The starting design was a 78-residue minibinder that laid its first and fourth helices against a largely hydrophobic patch on its target, an SCP2 domain-containing protein from Actinomycetota. All structures and binding effects here are predictions and may be mistaken.

Target sequence: MRPAEQIDHDPRETPHMVKWLTQEWLDEFKRLAQSQPERPGASARMQYVVTGGPDGEVRYYWDLENGKLLDTRLGDLPDSEVVLTQSYEDALKIQKGDLDPNAAFMQGRVKVTGNMAKLMSLLPITNSPEYKQLQTEVLAITEF

Starting binder: SNPTKTPIFVLIGVIVHKSGKEEELEPIKEEAKKTGDFRKAYEKIRKILKKKLEEDEELREMMELLEDYVEEWEKENQ

The predicted pose of the binder on its target:
Amino acid sequence: MRPAEQIDHDPRETPHMVKWLTQEWLDEFKRLAQSQPERPGASARMQYVVTGGPDGEVRYYWDLENGKLLDTRLGDLPDSEVVLTQSYEDALKIQKGDLDPNAAFMQGRVKVTGNMAKLMSLLPITNSPEYKQLQTEVLAITEF
Amino acid sequence: SNPTKTPIFVLIGVIVHKSGKEEELEPIKEEAKKTGDFRKAYEKIRKILKKKLEEDEELREMMELLEDYVEEWEKENQ
Repeated sequence: MRPAEQIDHDPRETPHMVKWLTQEWLDEFKRLAQSQPERPGASARMQYVVTGGPDGEVRYYWDLENGKLLDTRLGDLPDSEVVLTQSYEDALKIQKGDLDPNAAFMQGRVKVTGNMAKLMSLLPITNSPEYKQLQTEVLAITEF
Repeated sequence: SNPTKTPIFVLIGVIVHKSGKEEELEPIKEEAKKTGDFRKAYEKIRKILKKKLEEDEELREMMELLEDYVEEWEKENQ
């Protein structure tokens, strides 16, 4: 018996794609984010709300401490410090690299409520080469 | 580097909006965009906002961040 089926269809040679905005996707984001450098003071508990998508509103959160992503999960974080609300279409453009998140924020395409200073403390992360590399890695495994 | 895309310029824009003094501060923001002189912009903004900074902790925190970012920018661009 030849191992041709394993050679032709070896699942280990096929990249695993993960559906965007699922818990599995957030778990992969967190795993890939573990290589991010520590950044003292870059801490925020952030709630994301993505509206108008094919499955309705998606809510998830980030728990960031000194530049490290401690947790990210579907649902609500009751003690969140900042809430970011955006349309599915804009979030998709940002995720694909078609819309700069700073530009989106400055154009009023992201609604922010809560502690703005906490959000601003994260700007060194989002402008860093390490974060840009992370976004590239995440995009490469994301199924839309 | 492009001043309109730096963290400093984004933070200046937020401070202008959150302060409610857009009419006084927009020319300072536009000057910073043209010149890249963020130290000068910080000093002008701090002076205009002096009383608001006594009253608004969040705005104070953002101004402290702005000074920190300006200082780091100066180190990288000496």

From binder helix 1, Pro7 rested on target Leu123 and Asn127, Val10 on Asn102 and Leu123, Leu11 on Met120, and Val14 on Phe105, Met116 and Met120. From helix 4, Met62 met target Met116 and Ala117, and Leu65 met Met120 and Ser121. Binder Glu58 lay against Met116 and hydrogen-bonded to its backbone, while Tyr69 touched Pro124 and bonded to the backbone of Met120. Throughout, residues numbered above 100 are the target's and the rest are the binder's. Each step was built on, and compared with, the best design so far, the incumbent.

## Step 1: Positions 11, 58 and 65

Swapping Leu11 to Phe, Glu58 to Ser and Leu65 to Ala greatly reduced predicted binding. No reliable pose remained. Shortening two helix 4 side chains may have withdrawn support from target Met116 and Met120, but the swaps could not be judged separately.

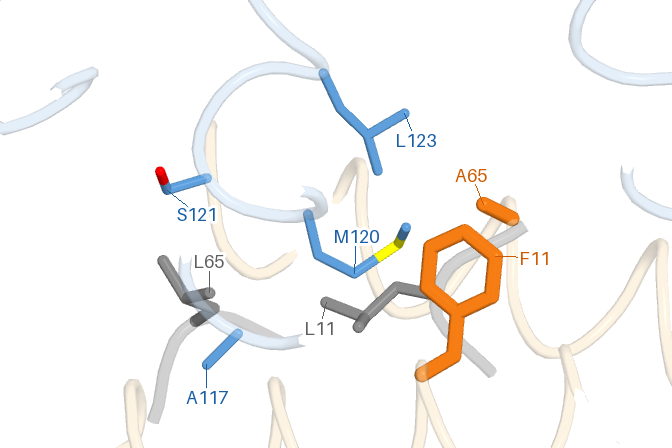
Leu11 to Phe and Leu65 to Ala are shown near target Met120 and Ser121, with old side chains gray, new ones orange and target residues blue. Dashes in these pictures mark polar contacts in a single prediction; the discussion ignores those that don't recur across predictions.

## Step 2: Positions 5, 11 and 65

Lys5 to Arg, Leu11 to Ile and Leu65 to Ile also reduced predicted binding sharply, leaving the binder's placement uncertain. Lys5 had made no lasting contact, whereas both leucines had touched target Met120. Isoleucine branches closer to the backbone and perhaps fitted less well there.

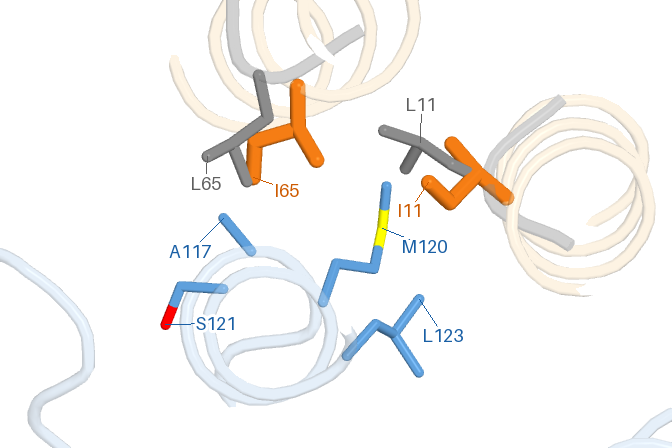
Leu65 to Ile and Leu11 to Ile appear with target Ala117, Met120, Ser121 and Leu123.

## Step 3: Position 9

With Phe9 to Leu in helix 1, predicted binding was greatly improved, and this design became the incumbent. Neither side chain held a steady contact with the target, so the contacts did not explain the gain.

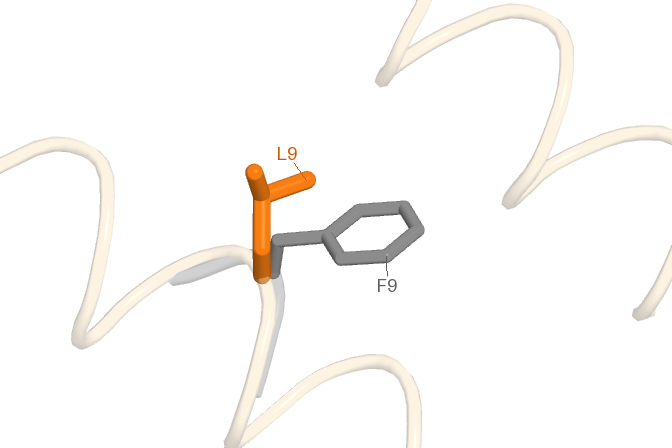
Phe9 to Leu is shown with no target residue close enough to draw.

## Step 4: Positions 14 and 61

Val14 to Phe with Glu61 to Gln left predicted binding much reduced. The ring kept target Phe105 and Met120 and reached Asn102, Met106 and Leu123, but lost Met116. Position 61 on helix 4 only grazed the target either way. Wider contact need not mean a better fit, and the ring may have been too bulky.

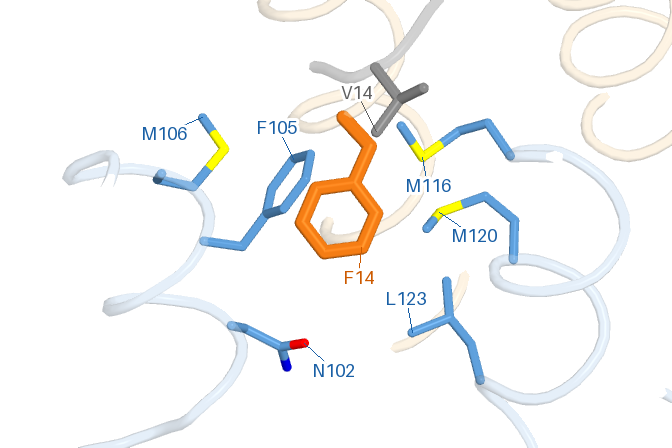
Val14 to Phe is drawn among target Asn102, Phe105, Met106, Met116, Met120 and Leu123.

## Step 5: Positions 3 and 62

Pro3 to Phe and Met62 to Thr together reduced predicted binding heavily, and no dependable pose emerged. Pro3 had merely brushed target Asn127, while Met62 had covered Met116 and Ala117. A short, polar threonine was plausibly a poor substitute, though the new ring could also have contributed.

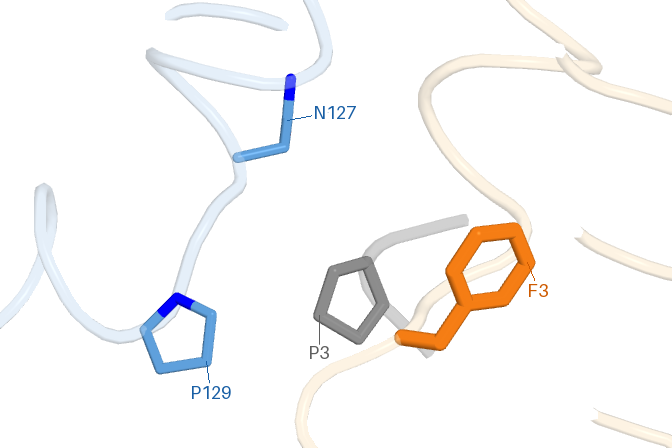
Pro3 to Phe is shown by target Asn127 and Pro129, with the variant laid onto the earlier pose.

## Step 6: Positions 11, 14 and 58

After Leu11 to Val, Val14 to Trp and Glu58 to Phe, predicted binding was severely reduced. The binder could not be placed with confidence. Tryptophan may have crowded target Phe105, Met116 and Met120, and a phenylalanine side chain could not replace Glu58's hydrogen bond to Met116.

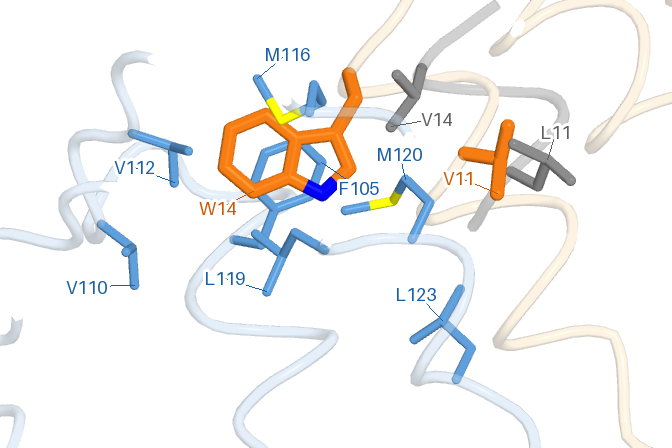
Val14 to Trp and Leu11 to Val appear with target residues including Phe105, Met116 and Met120.

## Step 7: Positions 11 and 62

Leu11 to Phe with Met62 to Ile strongly reduced predicted binding, again without a trustworthy pose. The original side chains had between them covered target Met120, Met116 and Ala117. Both replacements were hydrophobic, which suggested that shape mattered as well as greasiness.

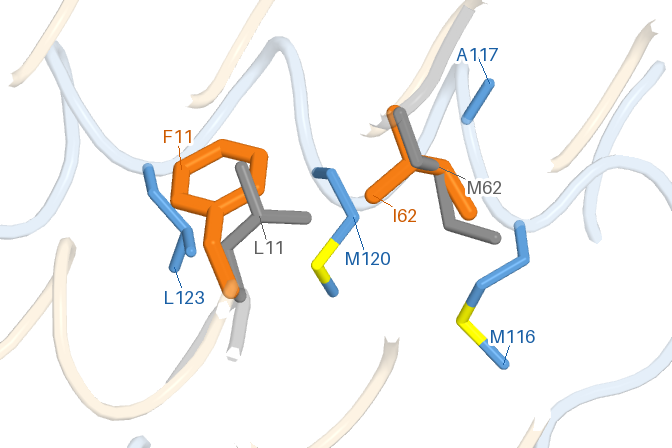
Met62 to Ile and Leu11 to Phe are shown beside target Met116, Ala117, Met120 and Leu123.

## Step 8: Position 14

Val14 to Ile, on its own, greatly reduced predicted binding. The isoleucine still met target Phe105 and Met120 but no longer Met116. In this pose, even one extra carbon seemed hard to accommodate.

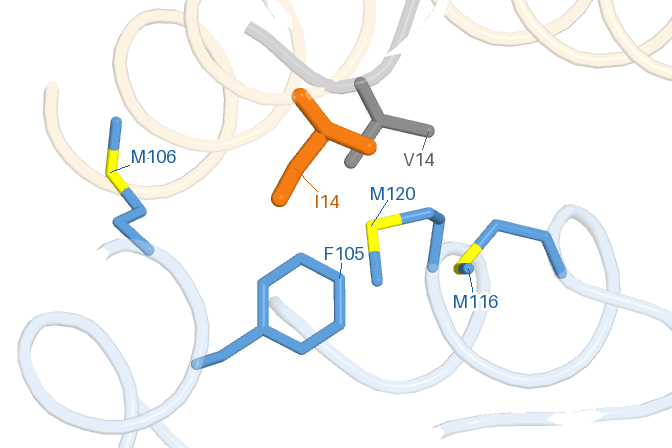
Val14 to Ile is drawn with target Phe105, Met106, Met116 and Met120.

## Step 9: Positions 7, 14 and 17

Pro7 to Lys, Val14 to Ile and His17 to Asn improved predicted binding, and all three were carried forward. The binder shifted on the target. Lys7 lay against target Met120, presumably through its aliphatic stem, where proline had touched Leu123 and Asn127. Ile14 settled among Phe105, Val112 and Met116. His17 had lacked a steady partner, but Asn17 touched Gly108 and Lys111 and hydrogen-bonded to the Gly108 backbone, a natural role for a small amide beside a loop.

Elsewhere, binder Leu9 and Val10 gained target Met106, and Val10 traded Asn102 for Met120. Glu58 lost its hydrogen bond and Met62 lost Ala117. The shift may explain why Ile14 was now acceptable, but no single swap could be credited.

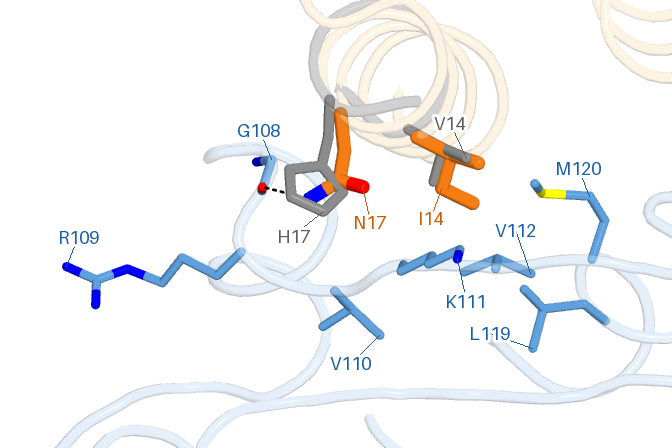
Val14 to Ile and His17 to Asn are shown near target Gly108, Lys111, Val112 and Met120, with the old binder laid onto the new pose.

## Step 10: Positions 3 and 22

With Pro3 to Met and Glu22 to Lys, predicted binding improved again, giving a new incumbent. Proline had made no steady contact in the shifted pose, whereas the long, flexible methionine reached target Leu123, Pro124 and Asn127, reclaiming surface that position 7 had left. Lys22 on helix 2 only skimmed Gln107.

Binder Val10 regained target Asn102 but lost Met106, Leu65 gained Ala117, and Lys18 bonded to the Val112 backbone. Leu11 eased away from Met120, and Asn17 lost its hydrogen bond.

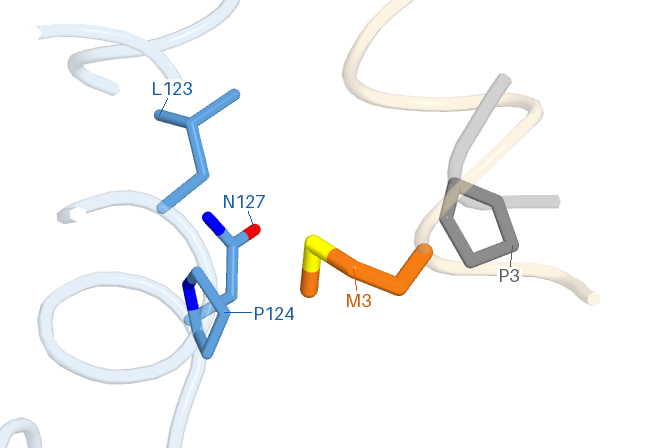
Pro3 to Met appears with target Leu123, Pro124 and Asn127.

## Step 11: Positions 6, 18 and 33

Thr6 to Ile, Lys18 to Asn and Lys33 to Gln left predicted binding essentially unchanged, so the incumbent stayed. Positions 6 and 33 remained at the fringe, and Asn18 kept the bond to the target's Val112 backbone, which evidently did not require lysine. Renewed packing of Leu11 on Met120 and a bond from Glu58 to the Gly114 backbone brought no net gain.

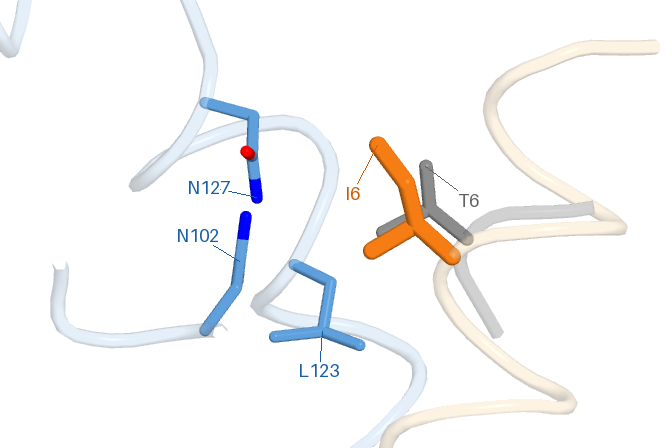
Thr6 to Ile is shown near target Asn102, Leu123 and Asn127.

## Step 12: Position 17

Asn17 to Gln made no appreciable difference to predicted binding and was not kept. The longer amide stayed against target Gly108 and bonded to the backbones of Gly108 and Val110. Such bonds may only have repaid the cost of shedding water and ordering a longer side chain.

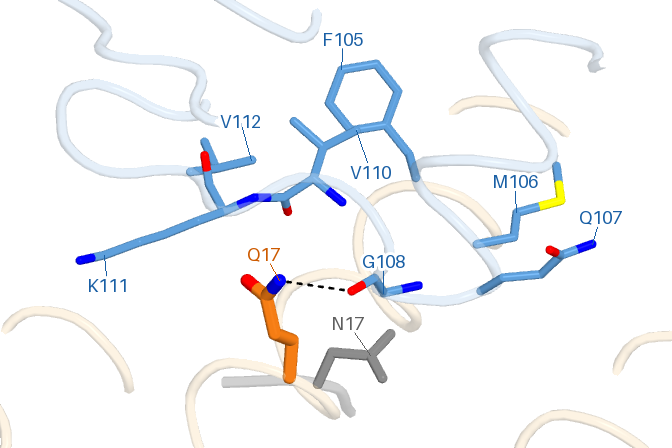
Asn17 to Gln is drawn with target residues including Gly108, Val110 and Val112.

## Step 13: Position 72

After Glu72 to Gln on helix 4, predicted binding was about the same, and the incumbent stood. Neither residue steadily engaged the target, so this charge probably mattered little.

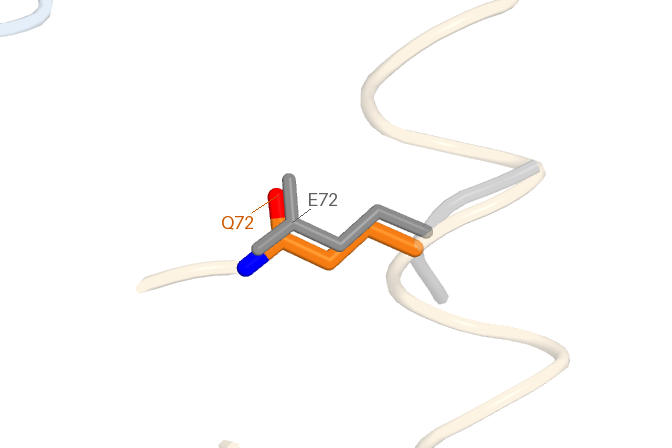
Glu72 to Gln is shown without target residues, none being near enough.

## Step 14: Position 33

Lys33 to Gln, now alone, left predicted binding effectively unchanged and was not adopted. From helix 2, glutamine rested on target Met106, which lysine had only grazed. Closer contact at this edge apparently counted for little.

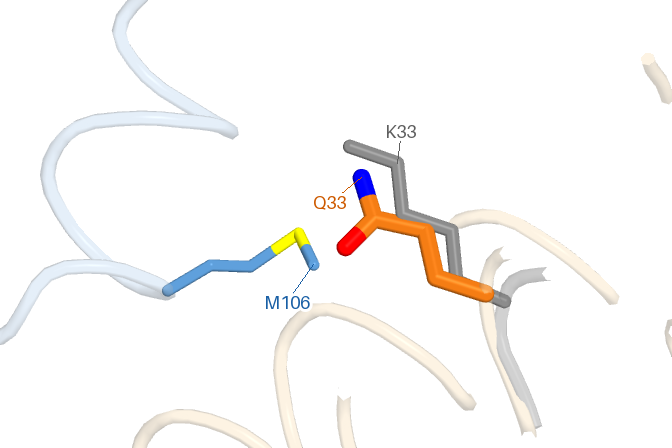
Lys33 to Gln appears beside target Met106.

## Step 15: Position 58

With Glu58 to Gln, predicted binding again held level, and glutamate was retained. By now Glu58 only brushed target Thr113, Gly114 and Met116, and glutamine made no lasting contact. In the shifted pose, there seemed little left to lose here.

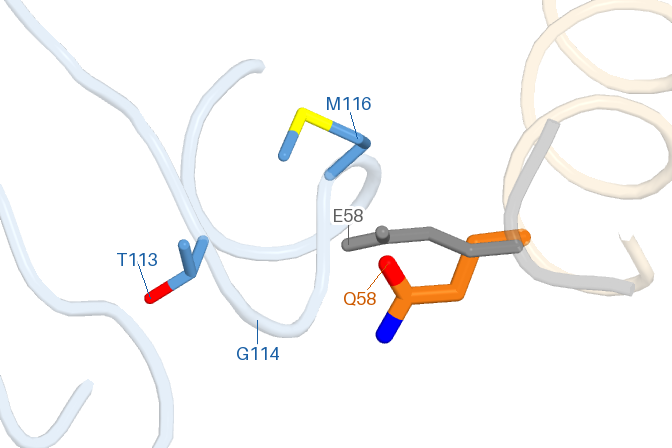
Glu58 to Gln is shown with target Thr113, Gly114 and Met116.

## Step 16: Positions 6 and 34

Thr6 to Ile with Lys34 to Arg reduced predicted binding drastically, and no reliable pose was found. Thr6 had lightly touched target Asn102, Leu123 and Asn127, while Lys34 on helix 2 had no steady partner. Ile6 had been tolerated in step 11, casting suspicion on Arg34 or the combination, but the contacts offered no explanation.

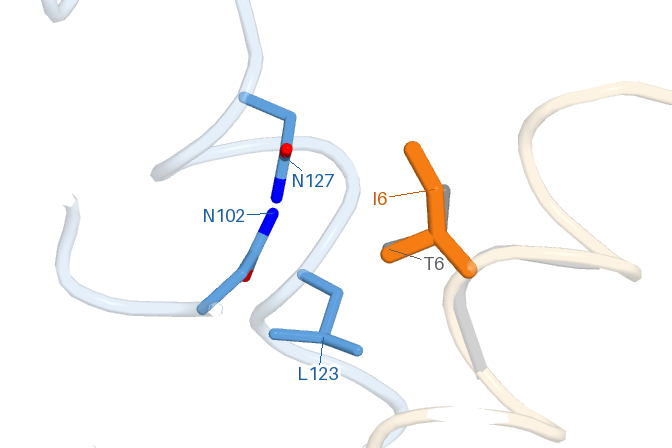
Thr6 to Ile is drawn near target Asn102, Leu123 and Asn127, with the variant laid onto the earlier pose.

## Step 17: Positions 11, 58 and 65

Leu11 to Ile, Glu58 to Pro and Leu65 to Tyr greatly reduced predicted binding. Ile11 sat more closely on target Met116 and Met120, Tyr65 kept Met116 and Ala117, and Pro58 made no steady contact. Binder Val10 traded Asn102 for Met106, and Asn17 regained its hydrogen bond as Lys18 lost its own. Proline, lacking a backbone amide hydrogen, may have disturbed helix 4, though it was not tested alone.

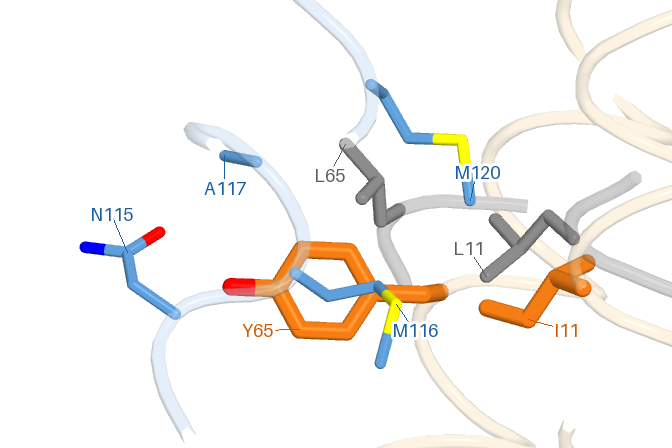
Leu65 to Tyr and Leu11 to Ile appear with target Asn115, Met116, Ala117 and Met120.

## Step 18: Position 3

Reverting Met3 to Pro sharply reduced predicted binding and left the pose uncertain. This isolated one swap from step 10 and suggested that methionine's hold on target Leu123, Pro124 and Asn127 mattered. Earlier designs had docked with proline, however, so the dependence may have been peculiar to this background, which included Lys22.

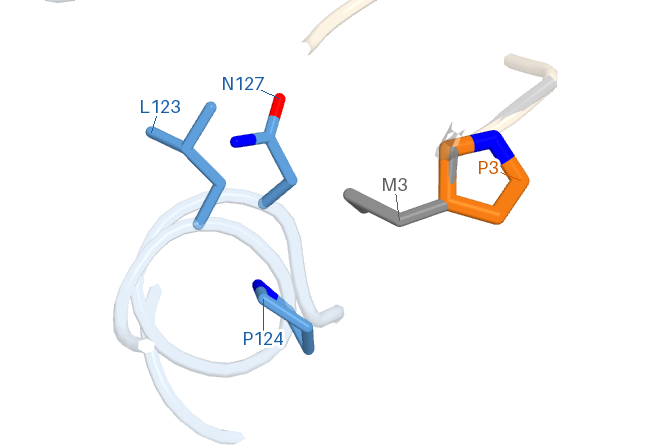
Met3 to Pro is shown by target Leu123, Pro124 and Asn127, with the variant laid onto the earlier pose.

## Step 19: Positions 9, 58 and 69

With Leu9 to Ile, Glu58 to Arg and Tyr69 to Arg, predicted binding was much reduced. The pose moved, and although Ile9 still met target Met106, neither arginine found a steady partner. Losing the tyrosine ring from Met120 was a plausible cause, since aromatic rings pair well with methionine, but the added positive charge could also have contributed.

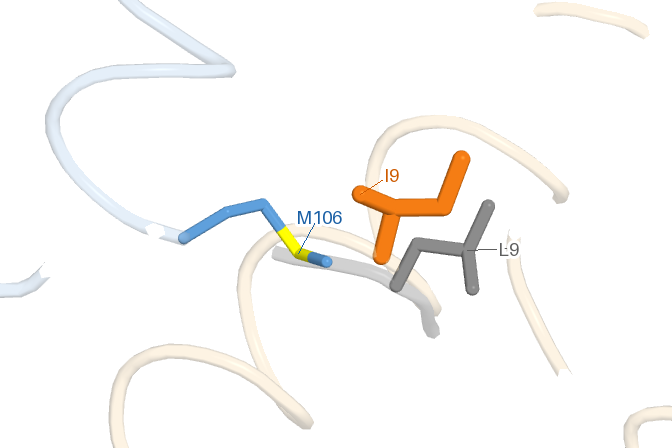
Leu9 to Ile is drawn beside target Met106.

## The resulting design

The best design was that of step 10, with predicted binding greatly improved over the start and a confidently modelled interface. It carried Pro3 to Met, Pro7 to Lys, Phe9 to Leu, Val14 to Ile, His17 to Asn and Glu22 to Lys.

Final binder: SNMTKTKILVLIGIIVNKSGKKEELEPIKEEAKKTGDFRKAYEKIRKILKKKLEEDEELREMMELLEDYVEEWEKENQ

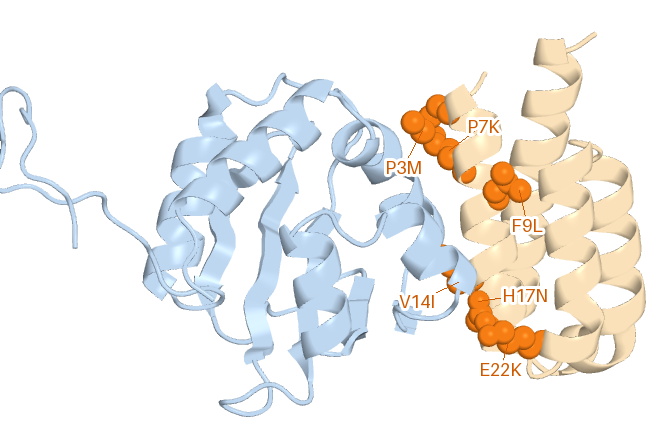
The whole final complex is shown with the target pale blue, the binder pale orange and the side chains that differ from the start as orange spheres.

The predictions favored a mostly aliphatic face on binder helix 1: a long, flexible Met3 on target Leu123, Pro124 and Asn127, Lys7 along Met120, Leu9 on Met106, a compact Val10 among Asn102, Phe105, Met120 and Leu123, and Ile14 against Phe105, Val112 and Met116. Helix 4 completed the hydrophobic cover, with Met62 and Leu65 on target Met116 and the aromatic Tyr69 on Met120. Polar side chains suited the rim, where binder Asn17 touched Gly108, and Lys18 and Lys29 bonded to the backbones of Val112 and Met106. Additional rim contacts brought no clear benefit.

The predictions disfavored returning to proline at binder position 3, and accepted Ile14 only alongside the swaps at 7 and 17, in the shifted pose. They also went against every design with an aromatic at 14 or a replacement for Leu11, Met62, Leu65 or Tyr69, although those swaps always came with others. Overall, they favored closely fitted hydrophobic side chains around target Phe105, Met116, Met120 and Leu123 over added bulk.